# Substitutions in a minibinder against S-adenosylmethionine decarboxylase proenzyme

The target is bacterial S-adenosylmethionine decarboxylase proenzyme.

Target sequence: MSNGRHLILDLYECDQAILDNYEELERLLEVALNMAGANILRIFGEKFQPQGVTLLALLAESHASIHSWPELGYAAIDLYTCGDTTNTHKAAEFLKTKLKSKRSEEKELVRSTTPQ

Starting binder sequence: GKSEEEIKELEAREEAFKKIYKQAMEVAKEFEEKGDIEKVEELLEALEESPKDFQAFFEYLKSQ

The two are predicted to dock like this:
């Protein structure tokens, strides 16, 4: 698939305990990716000391990631999908809600097939 | 200069980054052996899009 949409989320003022919980973040990412209609091939990552989590997900056609900084209440999330953008945005709202983010920024990058 | 605590934190982040990189390369190798180069490229792209913590690690390396 040469066309894709890359949704970039910066979530601020999140629940710090959730951001430091590897297993919960992995579960939430799995749910979000299933909501987006993604076929998950592998999820892997690392819990950082003293705190913080990075998760990467390889999908059948794309990828996704979560990087958290619990000390800042901040999470950087990439949802790169080739499917229905409506479902991808629903997954983003799920993550904002579950991480209890009070302020967020969202950017969507769309690859063009038309040369400039 | 950096304090001893700041140096320890940088080293811990470097070690964690190396572990994530090793995991990604192991997964890429599985797909490479199956001839699925597109998955290998997807993994590399995900690593390259990593946030500023990995960029801070590269900046540290450049400063040496």
């Amino acid at each position: 698939m040469s066309n894709g949409r890359h949704l970039i989320l910066d979530l601020y003022e999140c629940d710090q305990a959730i951001l430091d919980n590897y297993e919960e973040l992995e579960r939430l990412l799995e749910v979000a990716l299933n909501m987006a209609g993604a076929n998950i091939l592998r999820i892997f990552g690392e819990k950082f000391q003293p705190q913080g989590v990075t998760l990467l997900a390889l999908l059948a056609e794309s990828h996704a990631s979560i990087h958290s900084w619990p000390e800042l209440g901040y999470a950087a999330i990439d949802l790169y999908t080739c499917g229905d953008t409506t479902n991808t945005h629903k997954a983003a709202e799920f993550l904002k809600t579950k991480l209890k983010s009070k302020r967020s920024e969202e950017k969507e990058l769309v690859r063009s097939t038309t040369p400039q | 200069g950096k304090s001893e605590e700041e140096i320890k934190e940088l080293e811990a982040r470097e070690e964690a980054f190396k572990k994530i990189y090793k995991q990604a390369m192991e997964v890429a190798k599985e797909f490479e052996e199956k001839g699925d180069i597109e998955k290998v490229e997807e993994l590399l792209e995900a690593l390259e899009e990593s946030p500023k913590d990995f960029q801070a690690f590269f900046e540290y390396l450049k400063s040496q």

Every structure and outcome described here is a computed prediction, and none has been measured in an experiment.

## Round 1: A16→G, A46→L, D53→I

When you put A16→G, A46→L and D53→I into the binder, its predicted affinity for the target rises, and this variant becomes the running best.

In the binder's second helix, A46 rests against the target's H63, while the longer L46 also reaches target L56. Binder D53 only grazes the target's W69, whereas I53 settles against target H67. In the first helix, G16 gives up most of alanine's contact with the target's F48. Binder R13 also gains contact with target W69 and a hydrogen bond to the backbone of target S68. Better nonpolar coverage of the target's strands is a plausible reason for the gain, but no single substitution can take the credit.

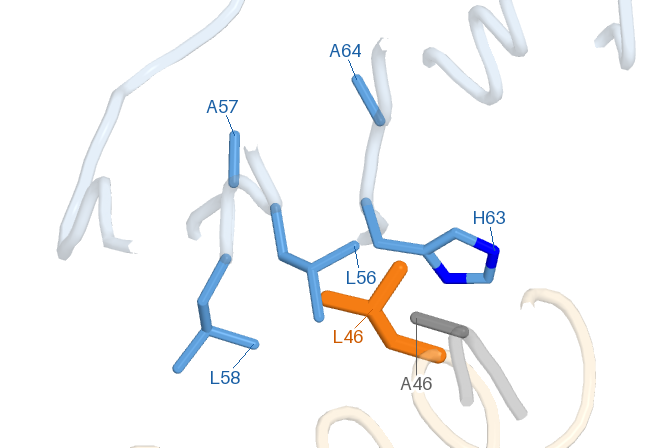
The A46→L site, with the old side chain in gray, the new one in orange, and target residues L56, A57, L58, H63 and A64 in blue. Dashes in these pictures mark polar contacts in a single prediction; a bond that most other predictions lack is treated as absent in the text.

## Round 2: L61→V

If the binder undergoes L61→V, its complex with the target is predicted to form about as readily, so the running best stays.

L61, near the end of the binder's second helix, leans on L72 in a target helix. The shorter valine makes no lasting contact with the target, which suggests that this contact contributes little.

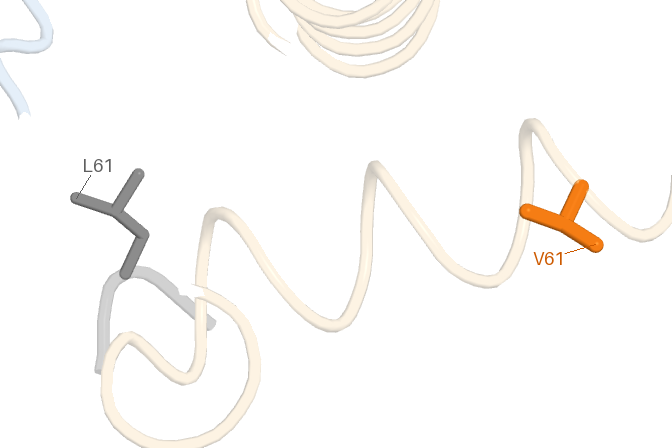
The L61→V site, with the old binder laid onto the new pose and no target residue near enough to draw.

## Round 3: E42→N, F57→M, Y60→W

Set against the running best, the variant with E42→N, F57→M and Y60→W is predicted to be worse, and it is dropped.

Binder E42 lies against the target's L58 and S62 and hydrogen-bonds to its H63, but N42 only skims that stretch. Binder M57 keeps phenylalanine's contacts with target W69 and Y74 while losing target L72. Neither side chain at binder position 60 engages the target steadily. The first helix also loses contacts with target G45, E46 and F48. The losses are scattered, and we cannot assign them to one substitution.

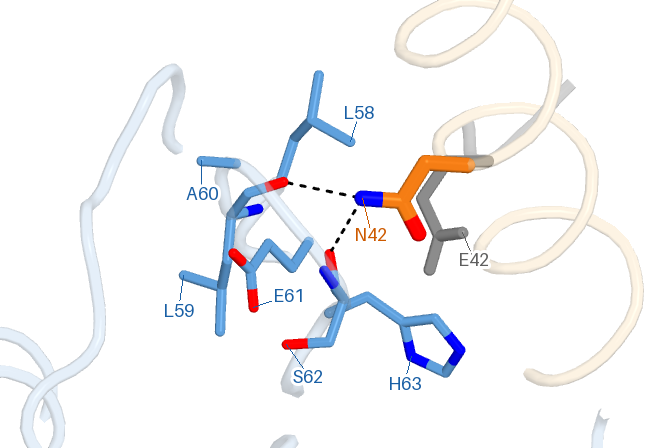
The E42→N site beside the target stretch from L58 to H63.

## Round 4: G16→D, L46→Q, F57→I

If G16→D, L46→Q and F57→I were made, predicted binding would be severely compromised. The running best is unchanged.

This variant has no reliable placement on the target, so only the old contacts can guide us. Binder G16 sits near the target's E46, which could repel an aspartate. Glutamine puts a polar group where binder L46 covers target L56 and H63, and isoleucine may fit poorly where binder F57 meets target W69, L72 and Y74. Any of these could contribute.

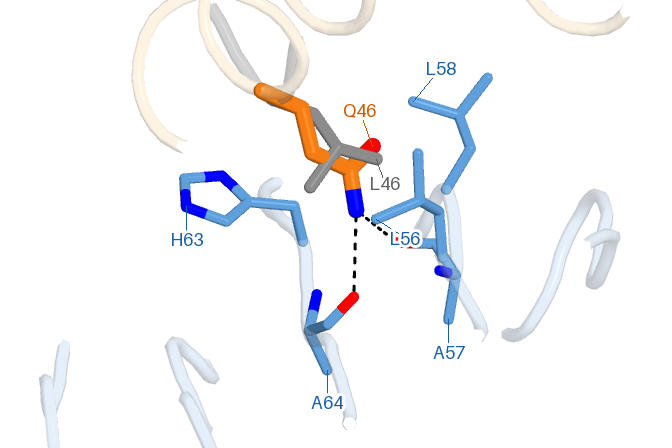
The L46→Q site with target L56, A57, L58, H63 and A64.

## Round 5: S50→R, I53→M

If I had to sum up the predicted effect of S50→R and I53→M in a word, it would be neutral. Neither is carried forward.

Binder S50 lightly brushes the target's L56 and H67, and binder I53 sits against that same histidine. Although both replacements are long and flexible, neither finds a steady partner. Binder E42 gains a hydrogen bond to the backbone of target H63, which may offset the loss.

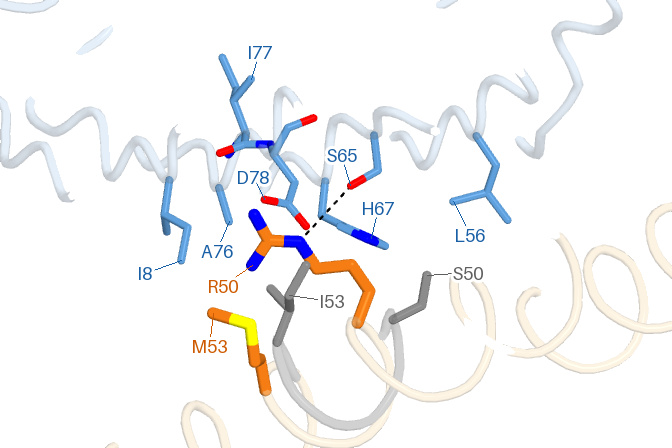
The S50→R and I53→M sites, with target residues including L56, S65, H67 and D78.

## Round 6: E45→V, F54→L

When you put E45→V and F54→L into the binder, predicted affinity holds, and we keep the running best.

Binder E45 touches the target's H63 and forms a salt bridge with its R111. Valine cannot make that bridge and hardly reaches the histidine. Binder L54 preserves phenylalanine's contact with target W69. The salt bridge therefore looks dispensable here, as charge pairs often are when water competes for both partners.

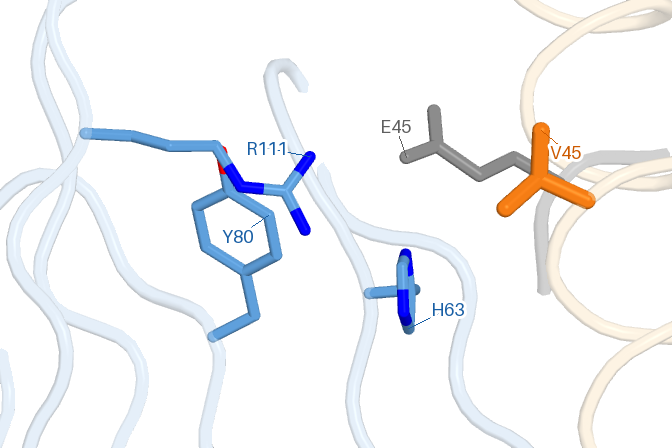
The E45→V site with target H63, Y80 and R111.

## Round 7: V27→M, L46→E, E49→Q

If the binder undergoes V27→M, L46→E and E49→Q, the complex is expected to form less readily, so the variant is set aside.

Binder M27 meets the target's R42 and F44, just as valine does. Binder Q49 removes a negative charge near target D78, which should be benign. The glutamate at binder position 46 still touches target L56 and H63 and adds a hydrogen bond to the backbone of target A57, but it brings a charge onto a largely nonpolar patch. Stripping water from that carboxylate may cost more than the bond repays. Contacts with target L41, F48 and L58 also weaken elsewhere, so the cause remains uncertain.

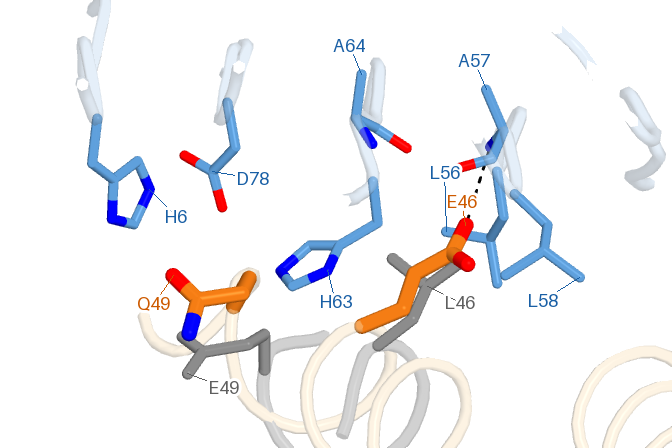
The L46→E and E49→Q sites, with target residues including L56, A57, H63 and D78.

## Round 8: V27→F, F54→E

Compared with the running best, the variant carrying V27→F and F54→E is predicted to be better, and it takes over.

Binder F27 keeps valine's partners, the target's R42 and F44, and offers them a broad aromatic face. Binder E54 retains the contact with target W69, adds one with target H67, and hydrogen-bonds to target T54. Nearby, binder S50 now lies against target L56 and hydrogen-bonds to target H67. A glutamate may suit this site because polar partners are within reach, though the two substitutions are not tested separately.

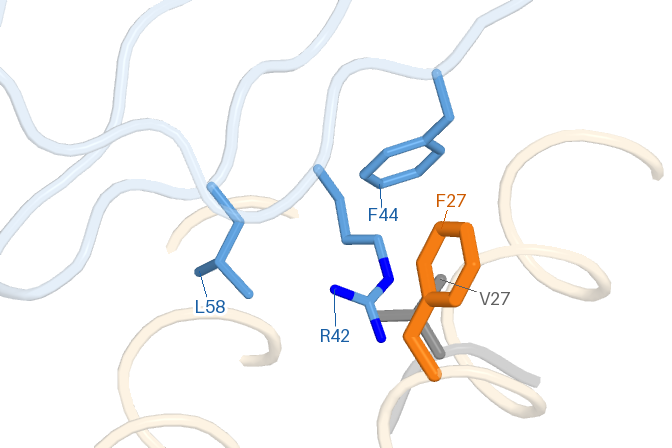
The V27→F site with target R42, F44 and L58.

## Round 9: F17→Y, E49→I

If F17→Y and E49→I were made, predicted binding would be improved. Both enter the running best.

Binder F17 makes only glancing contact with F48 in a target loop. Y17 sits against that ring and target T54, and its added hydroxyl allows a hydrogen bond to target H67. Binder E49 has no steady partner by this point, whereas I49 rests on target H63. Each substitution puts an underused position to work, and either could explain the gain.

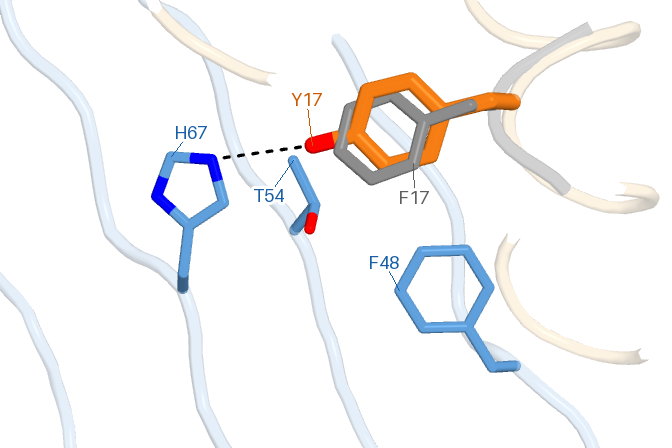
The F17→Y site with target F48, T54 and H67.

## Round 10: F57→M

In a word, the prediction for F57→M is better, and methionine is carried forward.

As in round 3, binder M57 keeps the target's W69 and Y74 and lets go of its L72. In the first helix, binder E9 gains contact with target P50, binder I20 reaches target L56, and binder R13 hydrogen-bonds to target T54, although the bond from binder Y17 to target H67 disappears. A flexible methionine may let the whole binder settle more comfortably. This substitution helps on its own here, so the loss in round 3 probably reflects its companions or the earlier background.

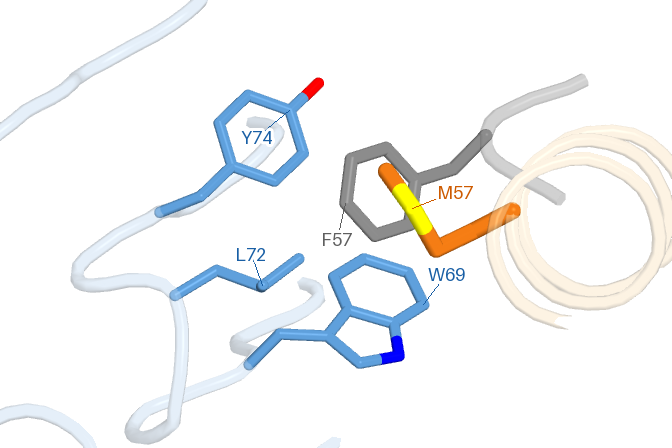
The F57→M site with target W69, L72 and Y74.

## Round 11: I20→R, Q23→F, L43→W

When you put I20→R, Q23→F and L43→W into the binder, predicted affinity falls sharply. All three are discarded.

No dependable bound structure emerges. In the running best, binder I20 nestles among the target's F44, G45, E46, T54 and L56, binder Q23 touches target F44, and binder L43 touches target L58. Every replacement is bulkier, and arginine adds a charge at a closely surrounded site. Crowding against the target's strands is a reasonable guess.

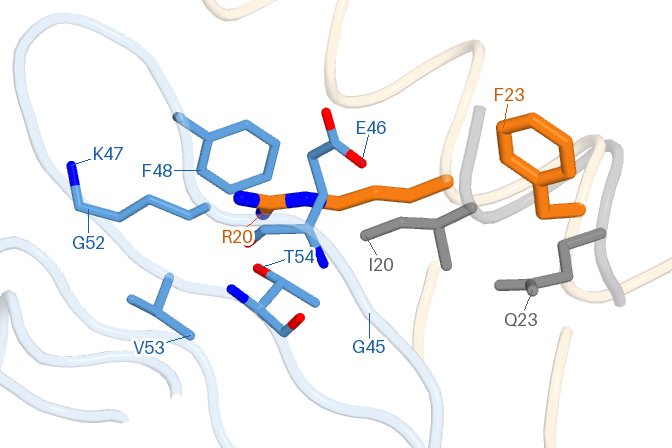
The I20→R and Q23→F sites, with the variant laid onto the earlier design's pose near target residues including G45, E46, F48 and T54.

## Round 12: K39→H

If the binder undergoes K39→H, the complex is predicted to form far less readily, and the running best keeps lysine.

Binder K39, early in the second helix, lies against the target's L41. Histidine preserves that contact and adds target A60, including a hydrogen bond to its backbone. Farther away, binder R13 loses its bond to target T54, binder I20 leaves target L56, and binder E9 comes near the like-charged target E71. These changes reverse several that accompany round 10, but the contacts do not really explain so large a drop.

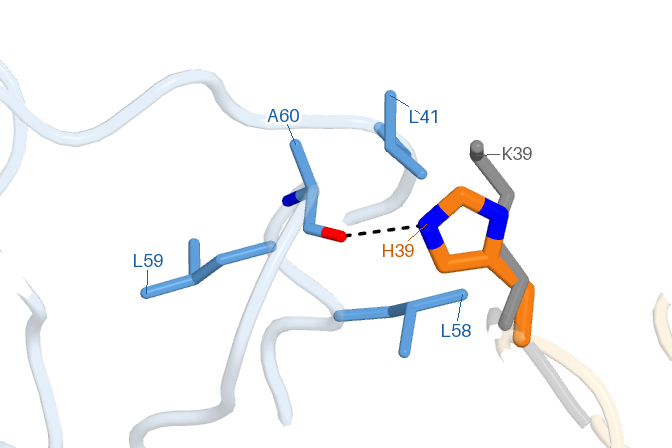
The K39→H site with target L41, L58, L59 and A60.

## Round 13: E30→D, K39→W, S50→Q

Relative to the running best, E30→D, K39→W and S50→Q together are predicted to be far worse, and none is kept.

The shorter binder D30 loses glutamate's salt bridge to the target's R42. Binder W39 sits on target L58 instead of target L41. Binder Q50 still touches target H67, but it lacks serine's hydrogen bond there and its contact with target L56. The binder shifts as a whole, and its R13 again loses the bond to target T54. The larger side chains may be displacing the helices.

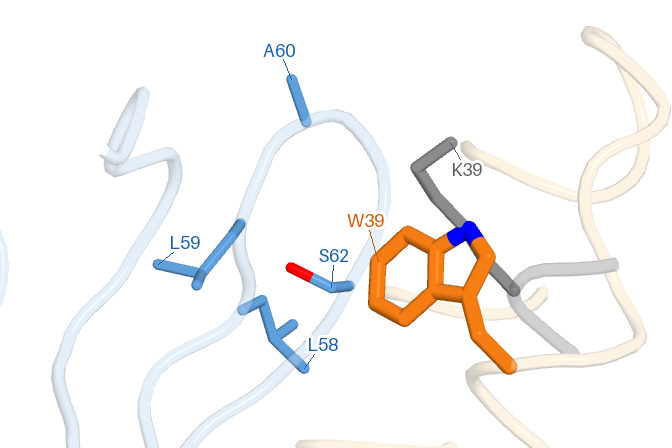
The K39→W site, with the old binder laid onto the new pose beside target L58, L59, A60 and S62.

## Round 14: F31→L, E42→N

If F31→L and E42→N were made, binding would be expected to improve. This variant becomes the running best.

Binder L31 largely withdraws from the target's L58, and binder F27 takes up contact with that leucine. Binder N42 keeps glutamate's contacts with target E61 and S62 and adds a hydrogen bond to the backbone of target A60. Binder E45 gains a hydrogen bond to target H63. A neutral amide may suit a loop that offers backbone partners and carries its own negative charge. However, the same asparagine only skims this loop in round 3, so its value may depend on its surroundings.

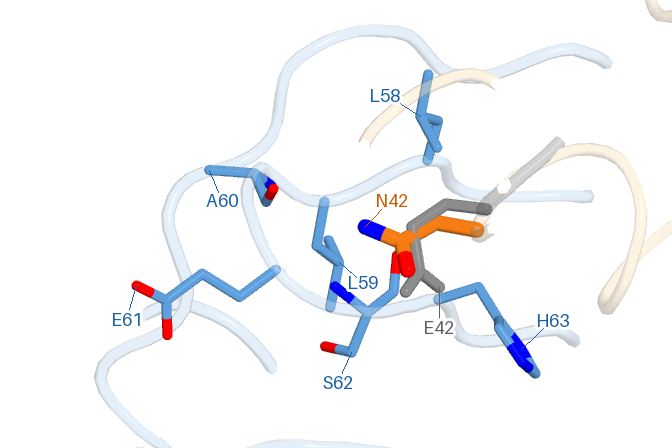
The E42→N site with target L58, L59, A60, E61, S62 and H63.

## Round 15: I20→L, K39→H, L44→R

Summed up in a word, the predicted effect of I20→L, K39→H and L44→R is neutral. The running best stands.

Binder L20 keeps isoleucine's contacts with the target's G45, E46, T54 and L56 and adds target F44. Binder position 44 has no steady target contact before or after. Binder H39 makes the same contacts as in round 12, this time without a net penalty. Either its companions compensate or the newer background accommodates it, so we cannot conclude that histidine always hurts here.

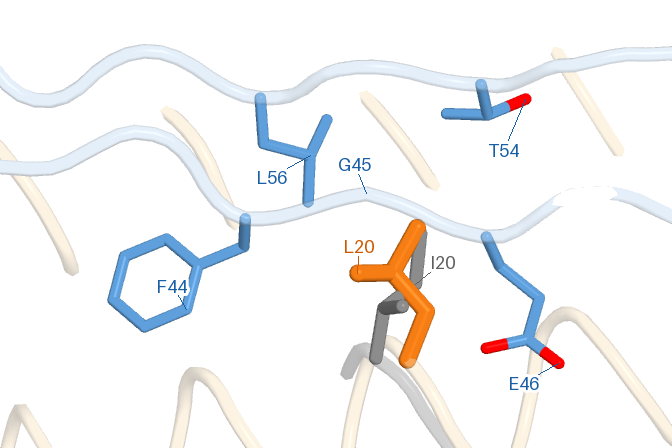
The I20→L site with target F44, G45, E46, T54 and L56.

## Round 16: R13→L, K19→N, A24→V

When you put R13→L, K19→N and A24→V into the binder, predicted affinity drops steeply, and the variant is not kept.

The variant cannot be placed on the target with any confidence. In the running best, binder R13 lies against the target's F48 and W69 and hydrogen-bonds to target T54 and the backbone of target S68. A leucine side chain cannot make those bonds. Binder K19 only brushes target E46, while binder A24 sits against target F44, where a branched valine could be cramped. Losing the arginine is a plausible cause, but it is not isolated.

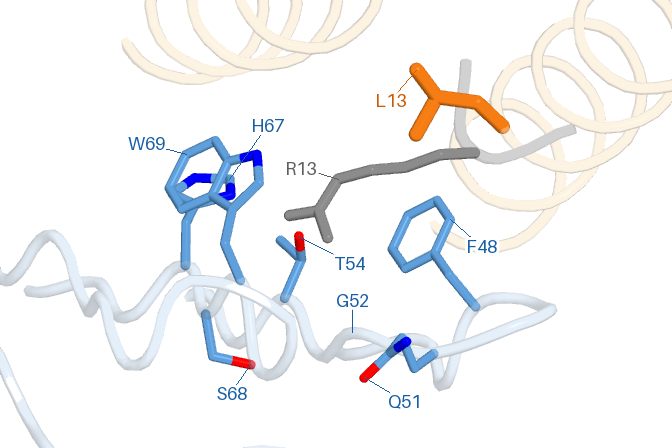
The R13→L site, with target residues including F48, T54, S68 and W69.

## The best design

The overall best is the round 14 design, which is predicted to bind far better than the start and has a confidently modelled interface. It carries A16→G, F17→Y, V27→F, F31→L, E42→N, A46→L, E49→I, D53→I, F54→E and F57→M.

Final binder sequence: GKSEEEIKELEAREEGYKKIYKQAMEFAKELEEKGDIEKVENLLELLEISPKIEQAMFEYLKSQ

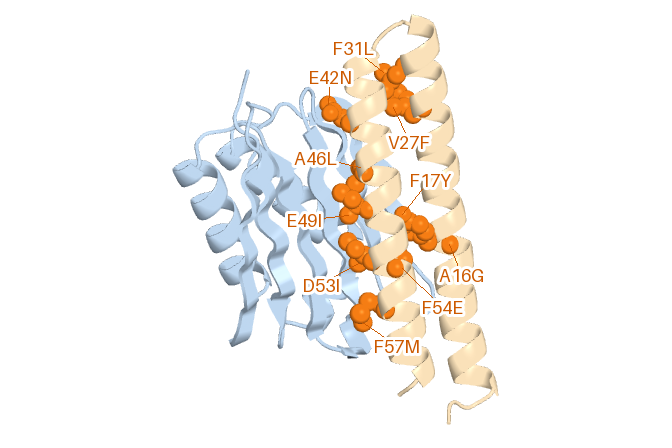
The whole final complex, with the target in pale blue, the binder in pale orange, and side chains that differ from the start as orange spheres.

## What this target wants from a binder

The predictions favor nonpolar side chains over the target's F44, L56 and L58. The binder supplies an aliphatic residue at position 20, a small A24, an aromatic F27, and leucines at 43 and 46. Around the target's F48, T54, H67 and W69, the favored designs combine close packing with hydrogen bonds, using binder R13, Y17, S50 and E54. Binder M57 is preferred to phenylalanine against target W69 and Y74, the only gain traced to a single substitution. At the target's loop around A60, the best design uses a neutral N42, with binder K39 nearby against target L41.

The predictions are tolerant of changes at binder positions 45, 53 and 61. They disfavor variants that put a polar or charged residue at position 46, add bulk at 20, 23 and 43, or remove R13, and they make rings at position 39 look risky. Most of these warnings come from combined substitutions, so they apply less firmly to any one position.